Client: My target is the GspG C-terminal domain-containing protein from Candidatus Saccharibacteria bacterium, and its site looks awkward. A small nonpolar patch, Val47, Ile48 and Ala50, lies beside two tyrosines, Tyr32 and Tyr52, with polar loops on either side. How does one small protein satisfy all of that?

Consultant: It has to cover the greasy part without leaving the polar groups around it unpaired. The structures here, and the binding outcomes drawn from them, are all computed; nothing has been measured.

Client: Here are the sequences I'm starting from.
Target: MVFIALPALQRNQRDTQRKNDLNRELTAVRNYQANNKNQVPTGNWRVIFASYLNPDNNSEFKDPDGSDYDFSGTNYTAANGEYIRKRKHDNGQSLIIVYWGASCGEGKLQQKQGNNSIALSMTLDGGGVYCVNN
Starting binder, 67 residues: SDTRDARLLLDRAHEAFQKGDSAEVVRIYREFLEKYGDKMSRKLVKAVRQSLGEALEQAREEEAARQ

A model of the two together, with the target as the first chain:
């Protein structure tokens, strides 16, 4: 018999889904780049993300706790090279952080030059920050 | 497909946005909503409507600044 506390298992399952969701976001960025001369989404980037991630009503995409994801944009310099360690927006939506000019590093971001680098992160229920980059 | 065509239209809006051509952004978003608004997700349509409102405000401010 496996002795596993049900709340810890459920938390791990939610965080596994969140990691999968963040990788779907990274795939959406890469699909945009393939269509746009390797450029990353900027400017009205929330429309771009929605068009590549949630194009139709069958592609609903929510945090496993039932809340919507909210995307918050920054860059390496504005973040002072640090991961933002906030899981929820004040309105209850689950945060995905977008960092232009950055890639994922151990414990902190790495600066990337040029206009084609983006990192995405989430703070997990189990603790820590999960980061992916193009 | 409608999803592919709609996405290409929105990519053109992004190009117009990058050039600071707010009037073109408005034109493209109105075309998107007319042709594809009932075929795309509620999240995408909401994002476009919000960005359209911002582009209209920007175009009004640009016109006022020239006068």
């Amino acid at each position: 018999m496996v002795f596993i506390a049900l709340p810890a298992l459920q938390r791990n399952q939610r965080d596994t889904q969140r990691k999968n969701d963040l990788n779907r976001e990274l795939t959406a960025v890469r699909n945009y780049q393939a269509n746009n001369k390797n450029q990353v989404p900027t400017g009205n980037w929330r429309v771009i993300f929605a068009s590549y991630l949630n194009p139709d009503n069958n592609s609903e995409f929510k945090d496993p706790d039932g809340s919507d994801y909210d995307f918050s944009g920054t860059n390496y310099t504005a973040a002072n090279g640090e991961y933002i360690r906030k899981r929820k927006h004040d309105n209850g939506q689950s945060l995905i952080i977008v960092y232009w000019g950055a890639s994922c590093g151990e414990g902190k971001l790495q600066q990337k030059q040029g206009n084609n680098s983006i990192a995405l992160s989430m703070t997990l229920d189990g603790g820590g920050v999960y980061c992916v980059n193009n | 497909s409608d999803t592919r065509d709609a996405r290409l239209l929105l990519d053109r809006a992004h190009e117009a946005f990058q050039k600071g051509d707010s009037a073109e952004v408005v034109r493209i978003y109105r075309e998107f909503l007319e042709k594809y608004g009932d075929k795309m997700s509620r999240k995408l349509v909401k994002a476009v409507r919000q960005s359209l409102g911002e582009a209209l405000e920007q175009a009004r401010e640009e016109e006022a600044a020239r006068q």

Client: The first mutant is T3V/Q18R/A47D. In the binder, Thr3 sits against target Pro55, Gln18 hydrogen-bonds to target Thr42, and Ala47 touches target Val47. Would this mutant bind the target less well than the baseline?

Consultant: No, it is predicted to bind better, so it becomes the baseline. Binder Arg18 now hydrogen-bonds to the target's Gln39 and Thr42 and to the backbone of Val40. Val3 touches target Asp56 as well as Pro55, and Asp47 stays against target Val47. Binder Lys43 loses its salt bridge with target Asp68, so the gain has a cost. The longer, charged Arg18 probably helps by reaching more polar partners, but the three mutations were not separated.

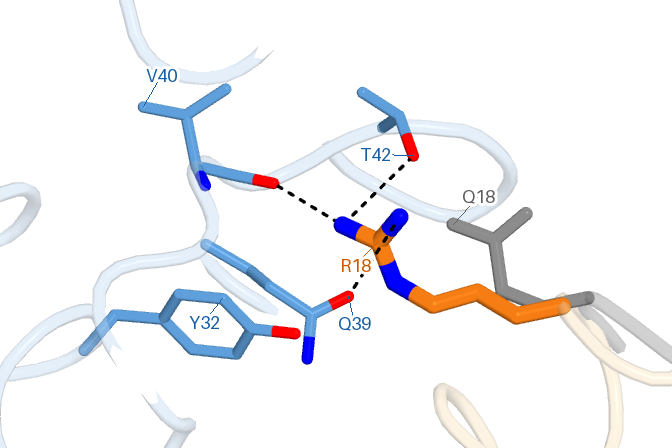
Close-up of Q18R, with the old side chain in gray, the new one in orange and target residues Tyr32, Gln39, Val40 and Thr42 in blue. Here and below, any dashes link polar atoms that lie close in one sampled model; the discussion ignores those that don't recur across predictions.

Client: Next is E15M/Y29N/M40G. Binder Glu15 has no steady contact, Tyr29 hydrogen-bonds to target Asn44, and Met40 lies at the edge of target Pro55, Asp56 and Asn57. Does the mutant gain or lose affinity?

Consultant: It loses affinity, by a large predicted margin, and the baseline stands. The prediction no longer places the binder reliably, so there are no new contacts to read. Asn29 is still polar but much smaller than tyrosine, which may leave target Asn44 out of reach. The other two mutations could share the blame.

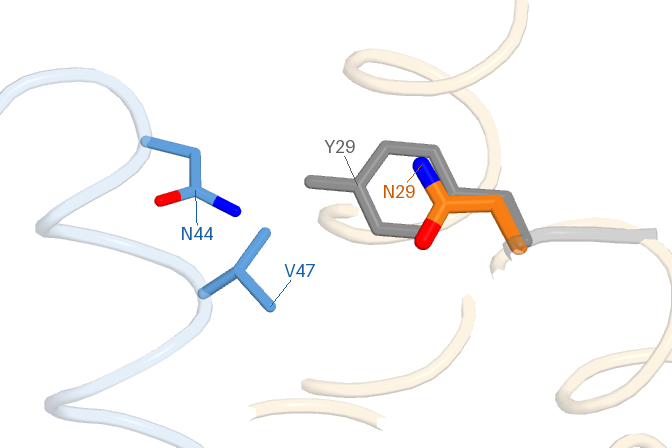
Close-up of Y29N, laid onto the earlier design's pose, with target residues Asn44 and Val47.

Client: What is your verdict on D11E/S41V/L44E: a help, a hindrance, or neither? Binder Asp11 hydrogen-bonds to target Asn36 and Tyr52. Ser41 hydrogen-bonds to the backbone of target Asn54 and pairs backbone to backbone with Pro55. Leu44 covers target Ala50, Ser51 and Pro55.

Consultant: A hindrance, and a large one in the predictions; the baseline is kept. Again the binder has no trustworthy placement. A likely contributor is Glu44, which puts a negative charge where a nonpolar side chain had covered Ala50 and Pro55, though Val41 also gives up a side-chain hydrogen bond.

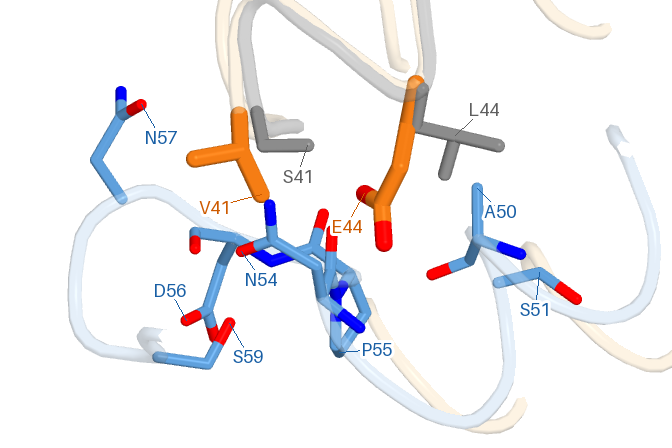
Close-up of L44E and S41V, laid onto the earlier design's pose, with target residues Ala50, Ser51, Asn54, Pro55, Asp56, Asn57 and Ser59.

Client: I only have budget for variants that improve binding. Does V3I/R7K/L44E qualify? Binder Val3 touches target Pro55 and Asp56, Arg7 hydrogen-bonds to the backbone of target Ser51 and lies against Tyr52, and Leu44 is as before.

Consultant: It doesn't; predicted binding drops sharply, and the baseline is unchanged. No dependable pose comes out. V3I and R7K are mild changes on paper, so the charge at Glu44 is the natural suspect, but this mutant can't prove it.

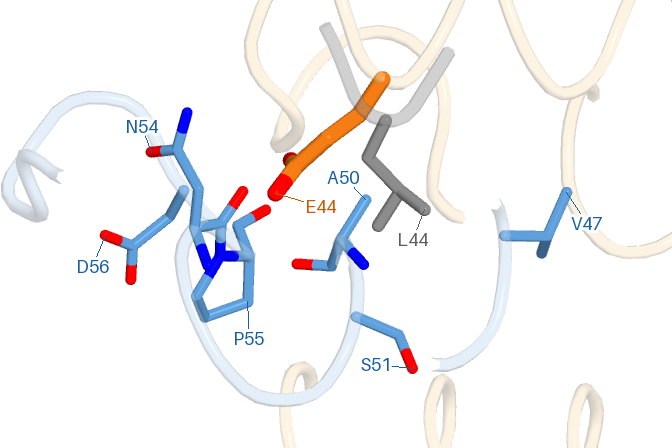
Close-up of L44E, laid onto the earlier design's pose, with target residues Val47, Ala50, Ser51, Asn54, Pro55 and Asp56.

Client: Take R18G/L44A/V48L. Binder Arg18 holds the polar loop at target Gln39, Val40 and Thr42, Leu44 covers Ala50, Ser51 and Pro55, and Val48 touches target Val47. Does this one bind less well than the baseline?

Consultant: Yes, much less well by prediction, so it is dropped. The complex is not placed with any confidence. Glycine has no side chain to hydrogen-bond with, and Ala44 offers less nonpolar surface than leucine; either loss could plausibly hurt.

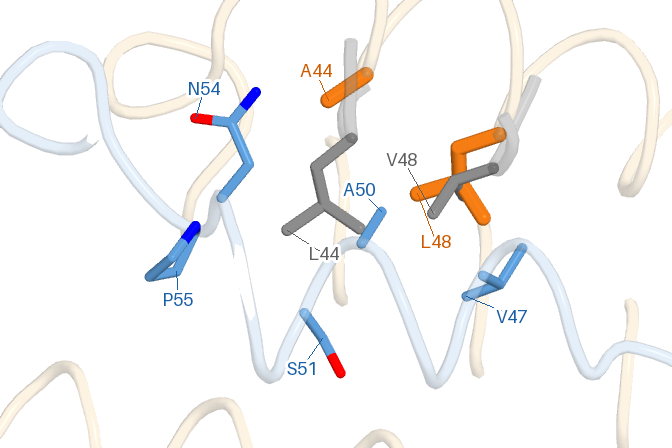
Close-up of L44A and V48L, laid onto the earlier design's pose, with target residues Val47, Ala50, Ser51, Asn54 and Pro55.

Client: Now L8I/H14N/K43F. Binder Leu8 has no steady contact. His14 hydrogen-bonds to target Tyr32 and Asn44 and to the backbone of Thr42, and rests against Pro41 and Ile48. Lys43 is only marginally near target Asn54. Is affinity gained or lost?

Consultant: Gained, according to the predictions, and this mutant becomes the baseline. Binder Asn14 hydrogen-bonds to the backbone of target Thr42 and Asn44 and still touches Ile48, though the bond to Tyr32 goes. Phe43 makes only loose contacts, near target Asn54, Glu60, Lys62 and Asp68. Elsewhere, binder Ser51 gains a hydrogen bond to target Asn44. Asparagine seems small and polar enough to suit the loop, but the gain belongs to the set.

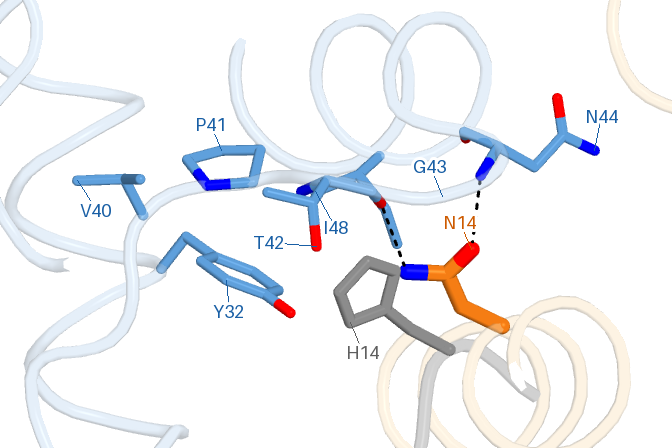
Close-up of H14N, with target residues Tyr32, Val40, Pro41, Thr42, Gly43, Asn44 and Ile48.

Client: L10M/M40R/R42L: help, hindrance, or neither? Binder Leu10 sits on target Val47, Met40 is at the fringe of Pro55 and Asp56, and Arg42 is close to target Lys62, which has the same charge.

Consultant: A hindrance, with a large predicted loss; the baseline stays. The pose is unreliable. Removing the like charge near Lys62 did not rescue the mutant, and methionine is still nonpolar, so the contacts don't show which mutation does the damage.

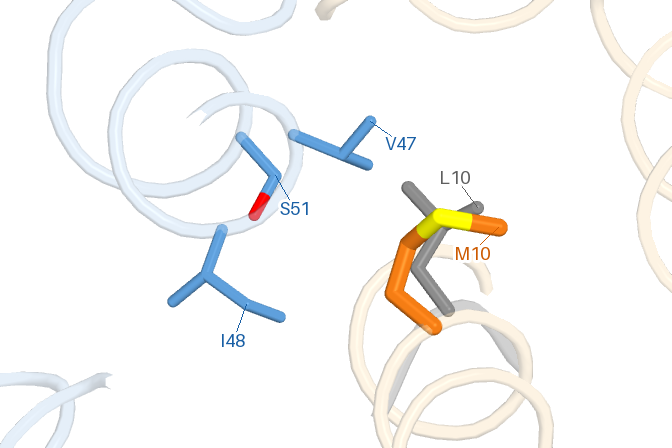
Close-up of L10M, laid onto the earlier design's pose, with target residues Val47, Ile48 and Ser51.

Client: Does L10W/D11E earn a place in a budget reserved for improvements? Binder Leu10 is on target Val47, and Asp11 hydrogen-bonds to target Asn36 and Tyr52.

Consultant: It doesn't; binding is predicted to fall a long way, and the baseline holds. The model can't settle on a position for the binder. Both new side chains are larger than the ones they replace, which may be too much for a close-fitting stretch of helix.

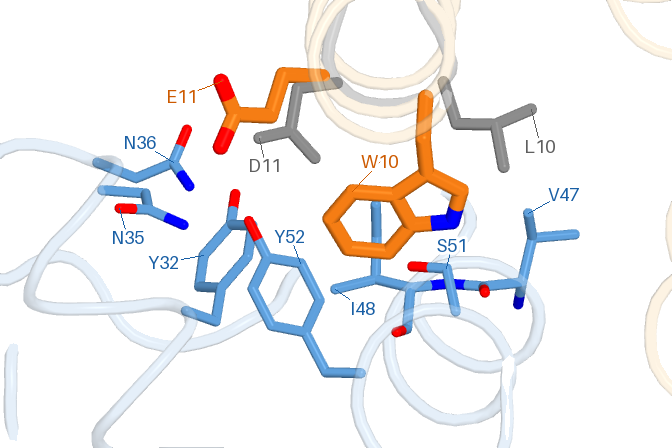
Close-up of L10W and D11E, laid onto the earlier design's pose, with target residues Tyr32, Asn35, Asn36, Val47, Ile48, Ser51 and Tyr52.

Client: And L10K/R18N/R42Y? That changes binder Leu10 on target Val47, Arg18 with its hydrogen bonds to target Tyr32 and Thr42, and Arg42 near target Lys62. Would it bind less well than the baseline?

Consultant: Yes, far less well in the predictions, so nothing carries forward. There is no credible pose to inspect. Lys10 would set a positive charge against nonpolar Val47, a probable penalty, while the shorter, neutral Asn18 may add to it.

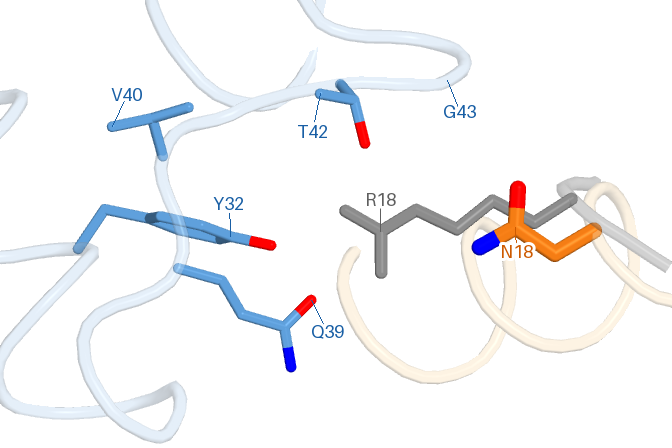
Close-up of R18N, laid onto the earlier design's pose, with target residues Tyr32, Gln39, Val40, Thr42 and Gly43.

Client: Explain whether K39R/S41L gains or loses affinity. Binder Lys39 is only marginally near target Asp56. Ser41 hydrogen-bonds to the backbone of target Asn54, pairs through its own backbone with Pro55, and touches Asp56.

Consultant: It loses affinity; the predicted drop is plain, and the baseline remains. Here the pose can be read. Arg39 has no steady contact, and Leu41 is only loosely near target Leu53, Ser59 and Glu60. Binder Phe43 gains contact with target Leu53 and Phe61, and Lys46 gains a salt bridge with Asp68, yet these don't compensate. Leucine can't replace serine's side-chain hydrogen bond, which is the likeliest reason.

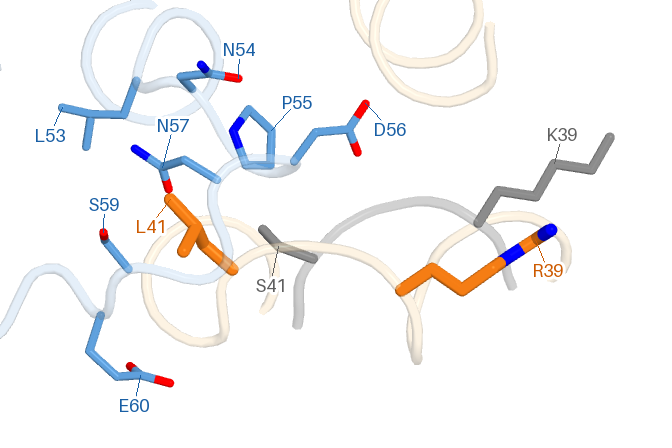
Close-up of S41L and K39R, with target residues Leu53, Asn54, Pro55, Asp56, Asn57, Ser59 and Glu60.

Client: Your verdict on Y29W/L44V, please. Binder Tyr29 hydrogen-bonds to target Asn44, and Leu44 covers target Ala50 and Ser51.

Consultant: A hindrance, and a severe one as modelled; the baseline is retained. Confidence in the placement is lost. Val44 is nonpolar but smaller than leucine, so it may cover too little, and Trp29 may not recreate tyrosine's hydrogen bond. The pair can't be untangled.

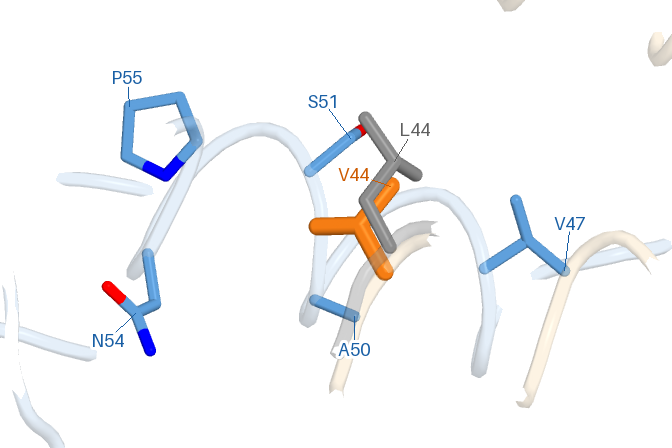
Close-up of L44V, with target residues Val47, Ala50, Ser51, Asn54 and Pro55.

Client: Does R7W/Y29T qualify as an improvement? Binder Arg7 hydrogen-bonds to the backbone of target Ser51 and lies against Ser51 and Tyr52. Tyr29 still bonds to target Asn44.

Consultant: It doesn't qualify; predicted binding falls steeply, leaving the baseline in place. The binder isn't reliably docked. Tryptophan is bulky and uncharged, a poor stand-in for arginine, and threonine is much smaller than tyrosine; either could matter.

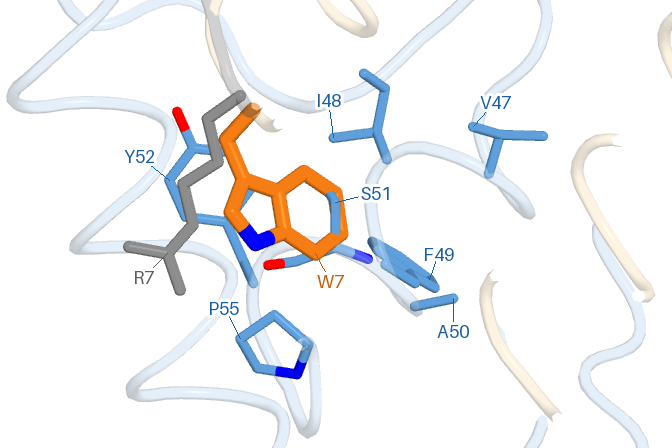
Close-up of R7W, laid onto the earlier design's pose, with target residues Val47, Ile48, Phe49, Ala50, Ser51, Tyr52 and Pro55.

Client: D5Y/R12A changes two binder residues, Asp5 and Arg12, that have no steady target contact. Would it bind less well than the baseline?

Consultant: No, it is predicted to bind better, and it becomes the baseline. Neither Tyr5 nor Ala12 touches the target. Instead, binder Asp11 now also rests against target Tyr32 and Tyr52, and Met40 settles on Pro55. The effect must be indirect, and the contacts don't say how it arises.

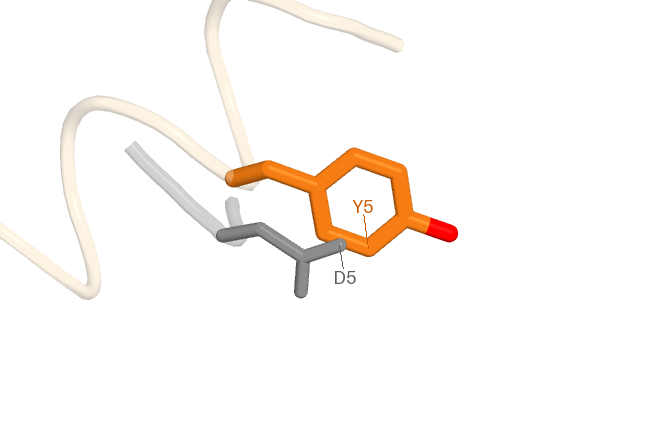
Close-up of D5Y, where no target residue is close enough to be drawn.

Client: S1D/R4E/A23E also stays away from the interface: binder Ser1, Arg4 and Ala23 have no steady contact. Is affinity gained or lost?

Consultant: Neither; affinity is predicted to be about the same, so the baseline isn't replaced. Asp1, Glu4 and Glu23 make no steady contact either. Added negative charge seems tolerable at these places, probably because they are remote from the target.

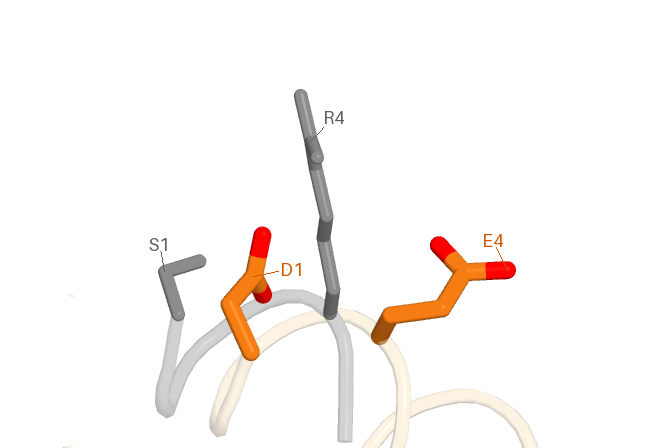
Close-up of S1D and R4E, where no target residue is close enough to be drawn.

Client: R7N/F17Q: a help, a hindrance, or neither? Binder Arg7 now hydrogen-bonds to the backbone of both target Ser51 and Tyr52, and Phe17 lies against target Gly43 and Asn44.

Consultant: A hindrance; the predicted loss is plain, and the baseline stays. The binder also shifts to a different pose. Asn7 touches target Ser51 and hydrogen-bonds to the backbone of Asn54, while Gln17 has no steady contact. Swapping an aromatic ring for a polar chain may cost cover over the loop, and the smaller Asn7 may not do arginine's job.

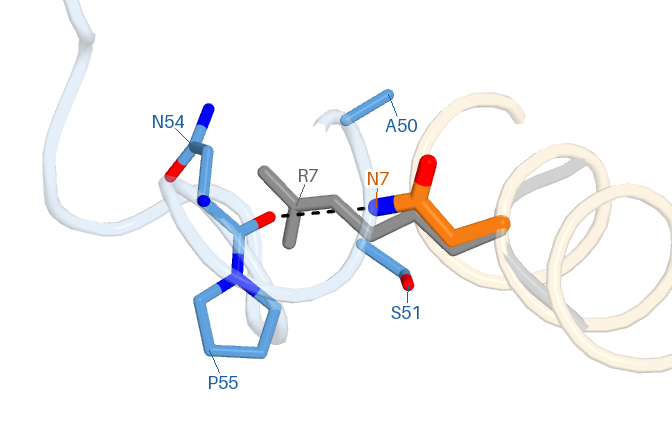
Close-up of R7N, with the old binder laid onto the new pose and target residues Ala50, Ser51, Asn54 and Pro55.

Client: With money only for improvements, should I take V3L/R7N/D11L? Binder Val3 touches target Pro55 and Asp56, Arg7 is as you describe, and Asp11 hydrogen-bonds to target Asn36 and Tyr52.

Consultant: No; binding is predicted to go down heavily, and the baseline is untouched. No pose can be trusted. Leu11 can't form the side-chain hydrogen bonds that aspartate makes, a likely part of the loss, with R7N perhaps adding to it.

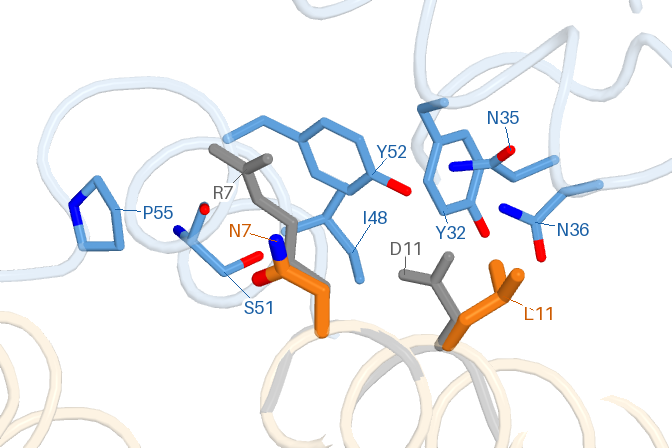
Close-up of R7N and D11L, laid onto the earlier design's pose, with target residues Tyr32, Asn35, Asn36, Ile48, Ser51, Tyr52 and Pro55.

Client: V3L/N14D/F17Y looks gentler. Binder Val3 and Phe17 have the contacts already mentioned, and Asn14 hydrogen-bonds to target Tyr32 and to the backbone of Thr42 and Asn44. Does it bind less well than the baseline?

Consultant: Yes, much less well by prediction, and the baseline stands. Yet most contacts survive. Tyr17 keeps target Gly43 and Asn44, and Asp14 keeps Tyr32 and the backbone of Asn44 but loses that of Thr42. Leu3 loses Asp56, and binder Arg7 loses contacts at Ser51 and Tyr52. Those losses point the right way, but they don't fully explain so large a drop.

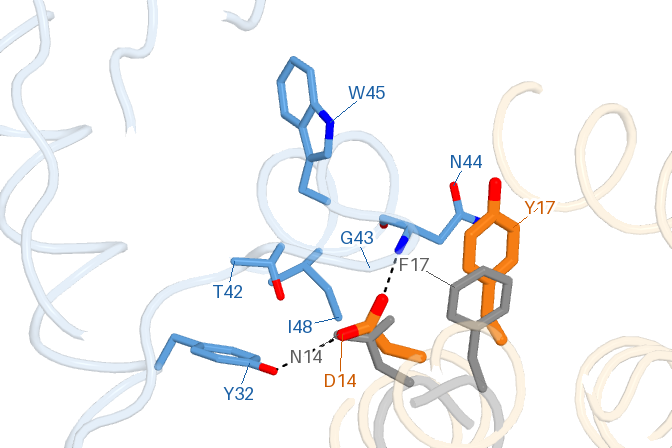
Close-up of N14D and F17Y, with target residues Tyr32, Thr42, Gly43, Asn44, Trp45 and Ile48.

Client: Does N14F/R18Y gain or lose affinity? Binder Asn14 has the hydrogen bonds just described, and Arg18 bonds to target Tyr32, Gln39 and Thr42 and to the backbone of Val40.

Consultant: It loses affinity, with a large predicted fall, so the baseline is kept. The binder's placement is no longer dependable. Two aromatic side chains replace two polar ones beside a polar loop, and Phe14 can't hydrogen-bond through its side chain at all, which probably hurts.

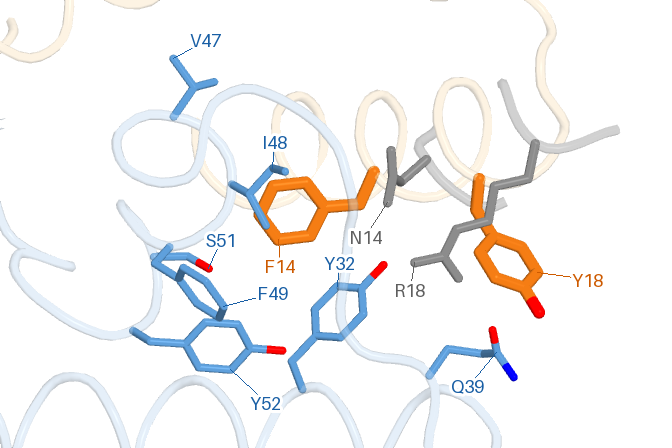
Close-up of N14F and R18Y, with target residues Tyr32, Gln39, Val47, Ile48, Phe49, Ser51 and Tyr52.

Client: So which design comes out on top?

Consultant: The D5Y/R12A mutant, which also carries T3V, Q18R, A47D, L8I, H14N and K43F. It is predicted to bind far better than the starting design, with a confidently modelled interface.
Final binder: SDVRYARILLDAANEAFRKGDSAEVVRIYREFLEKYGDKMSRFLVKDVRQSLGEALEQAREEEAARQ

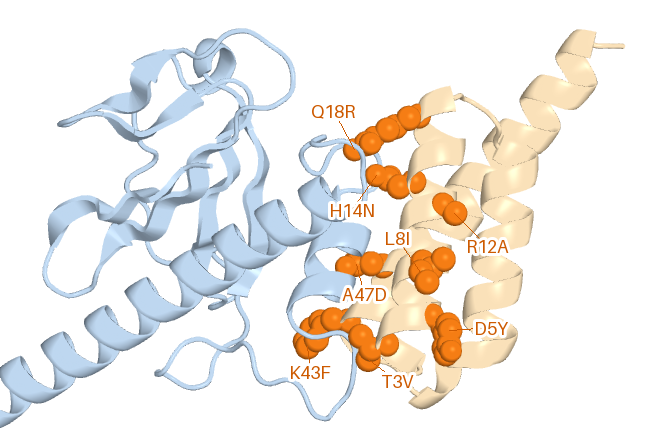
The whole final complex, with the target in pale blue, the binder in pale orange and the side chains that differ from the start as orange spheres.

Client: What does this target want from a binder, then?

Consultant: The predictions favor a nonpolar core with polar groups around it. At the core, keep binder Leu10 on target Val47 and Leu44 on Ala50, Ser51 and Pro55. Methionine, tryptophan and lysine at 10, and glutamate, alanine and valine at 44, all appear only in mutants that fare far worse, always with other mutations alongside.

Around the core, keep side chains that can hydrogen-bond. Asp11 serves target Asn36 and Tyr52, and Arg7 the backbone of Ser51 and Tyr52. Asn14 and Arg18 serve the loop from Gln39 to Asn44, Tyr29 bonds to Asn44, and Ser41 to the backbone of Asn54. Matching charge or polarity isn't evidently enough: D11E, R7K, N14D and R18N all sit in losing mutants, though none was tested alone.

At the edges, Val3 suits target Pro55 and Asp56, and Phe17 covers Gly43 and Asn44. Avoid charge on the nonpolar patch, and be wary of trading polar side chains for greasy ones beside the loops. Away from the interface there is more freedom: one set of changes there is predicted to help and another to make no difference. Testing single mutations would show which of these preferences stand on their own.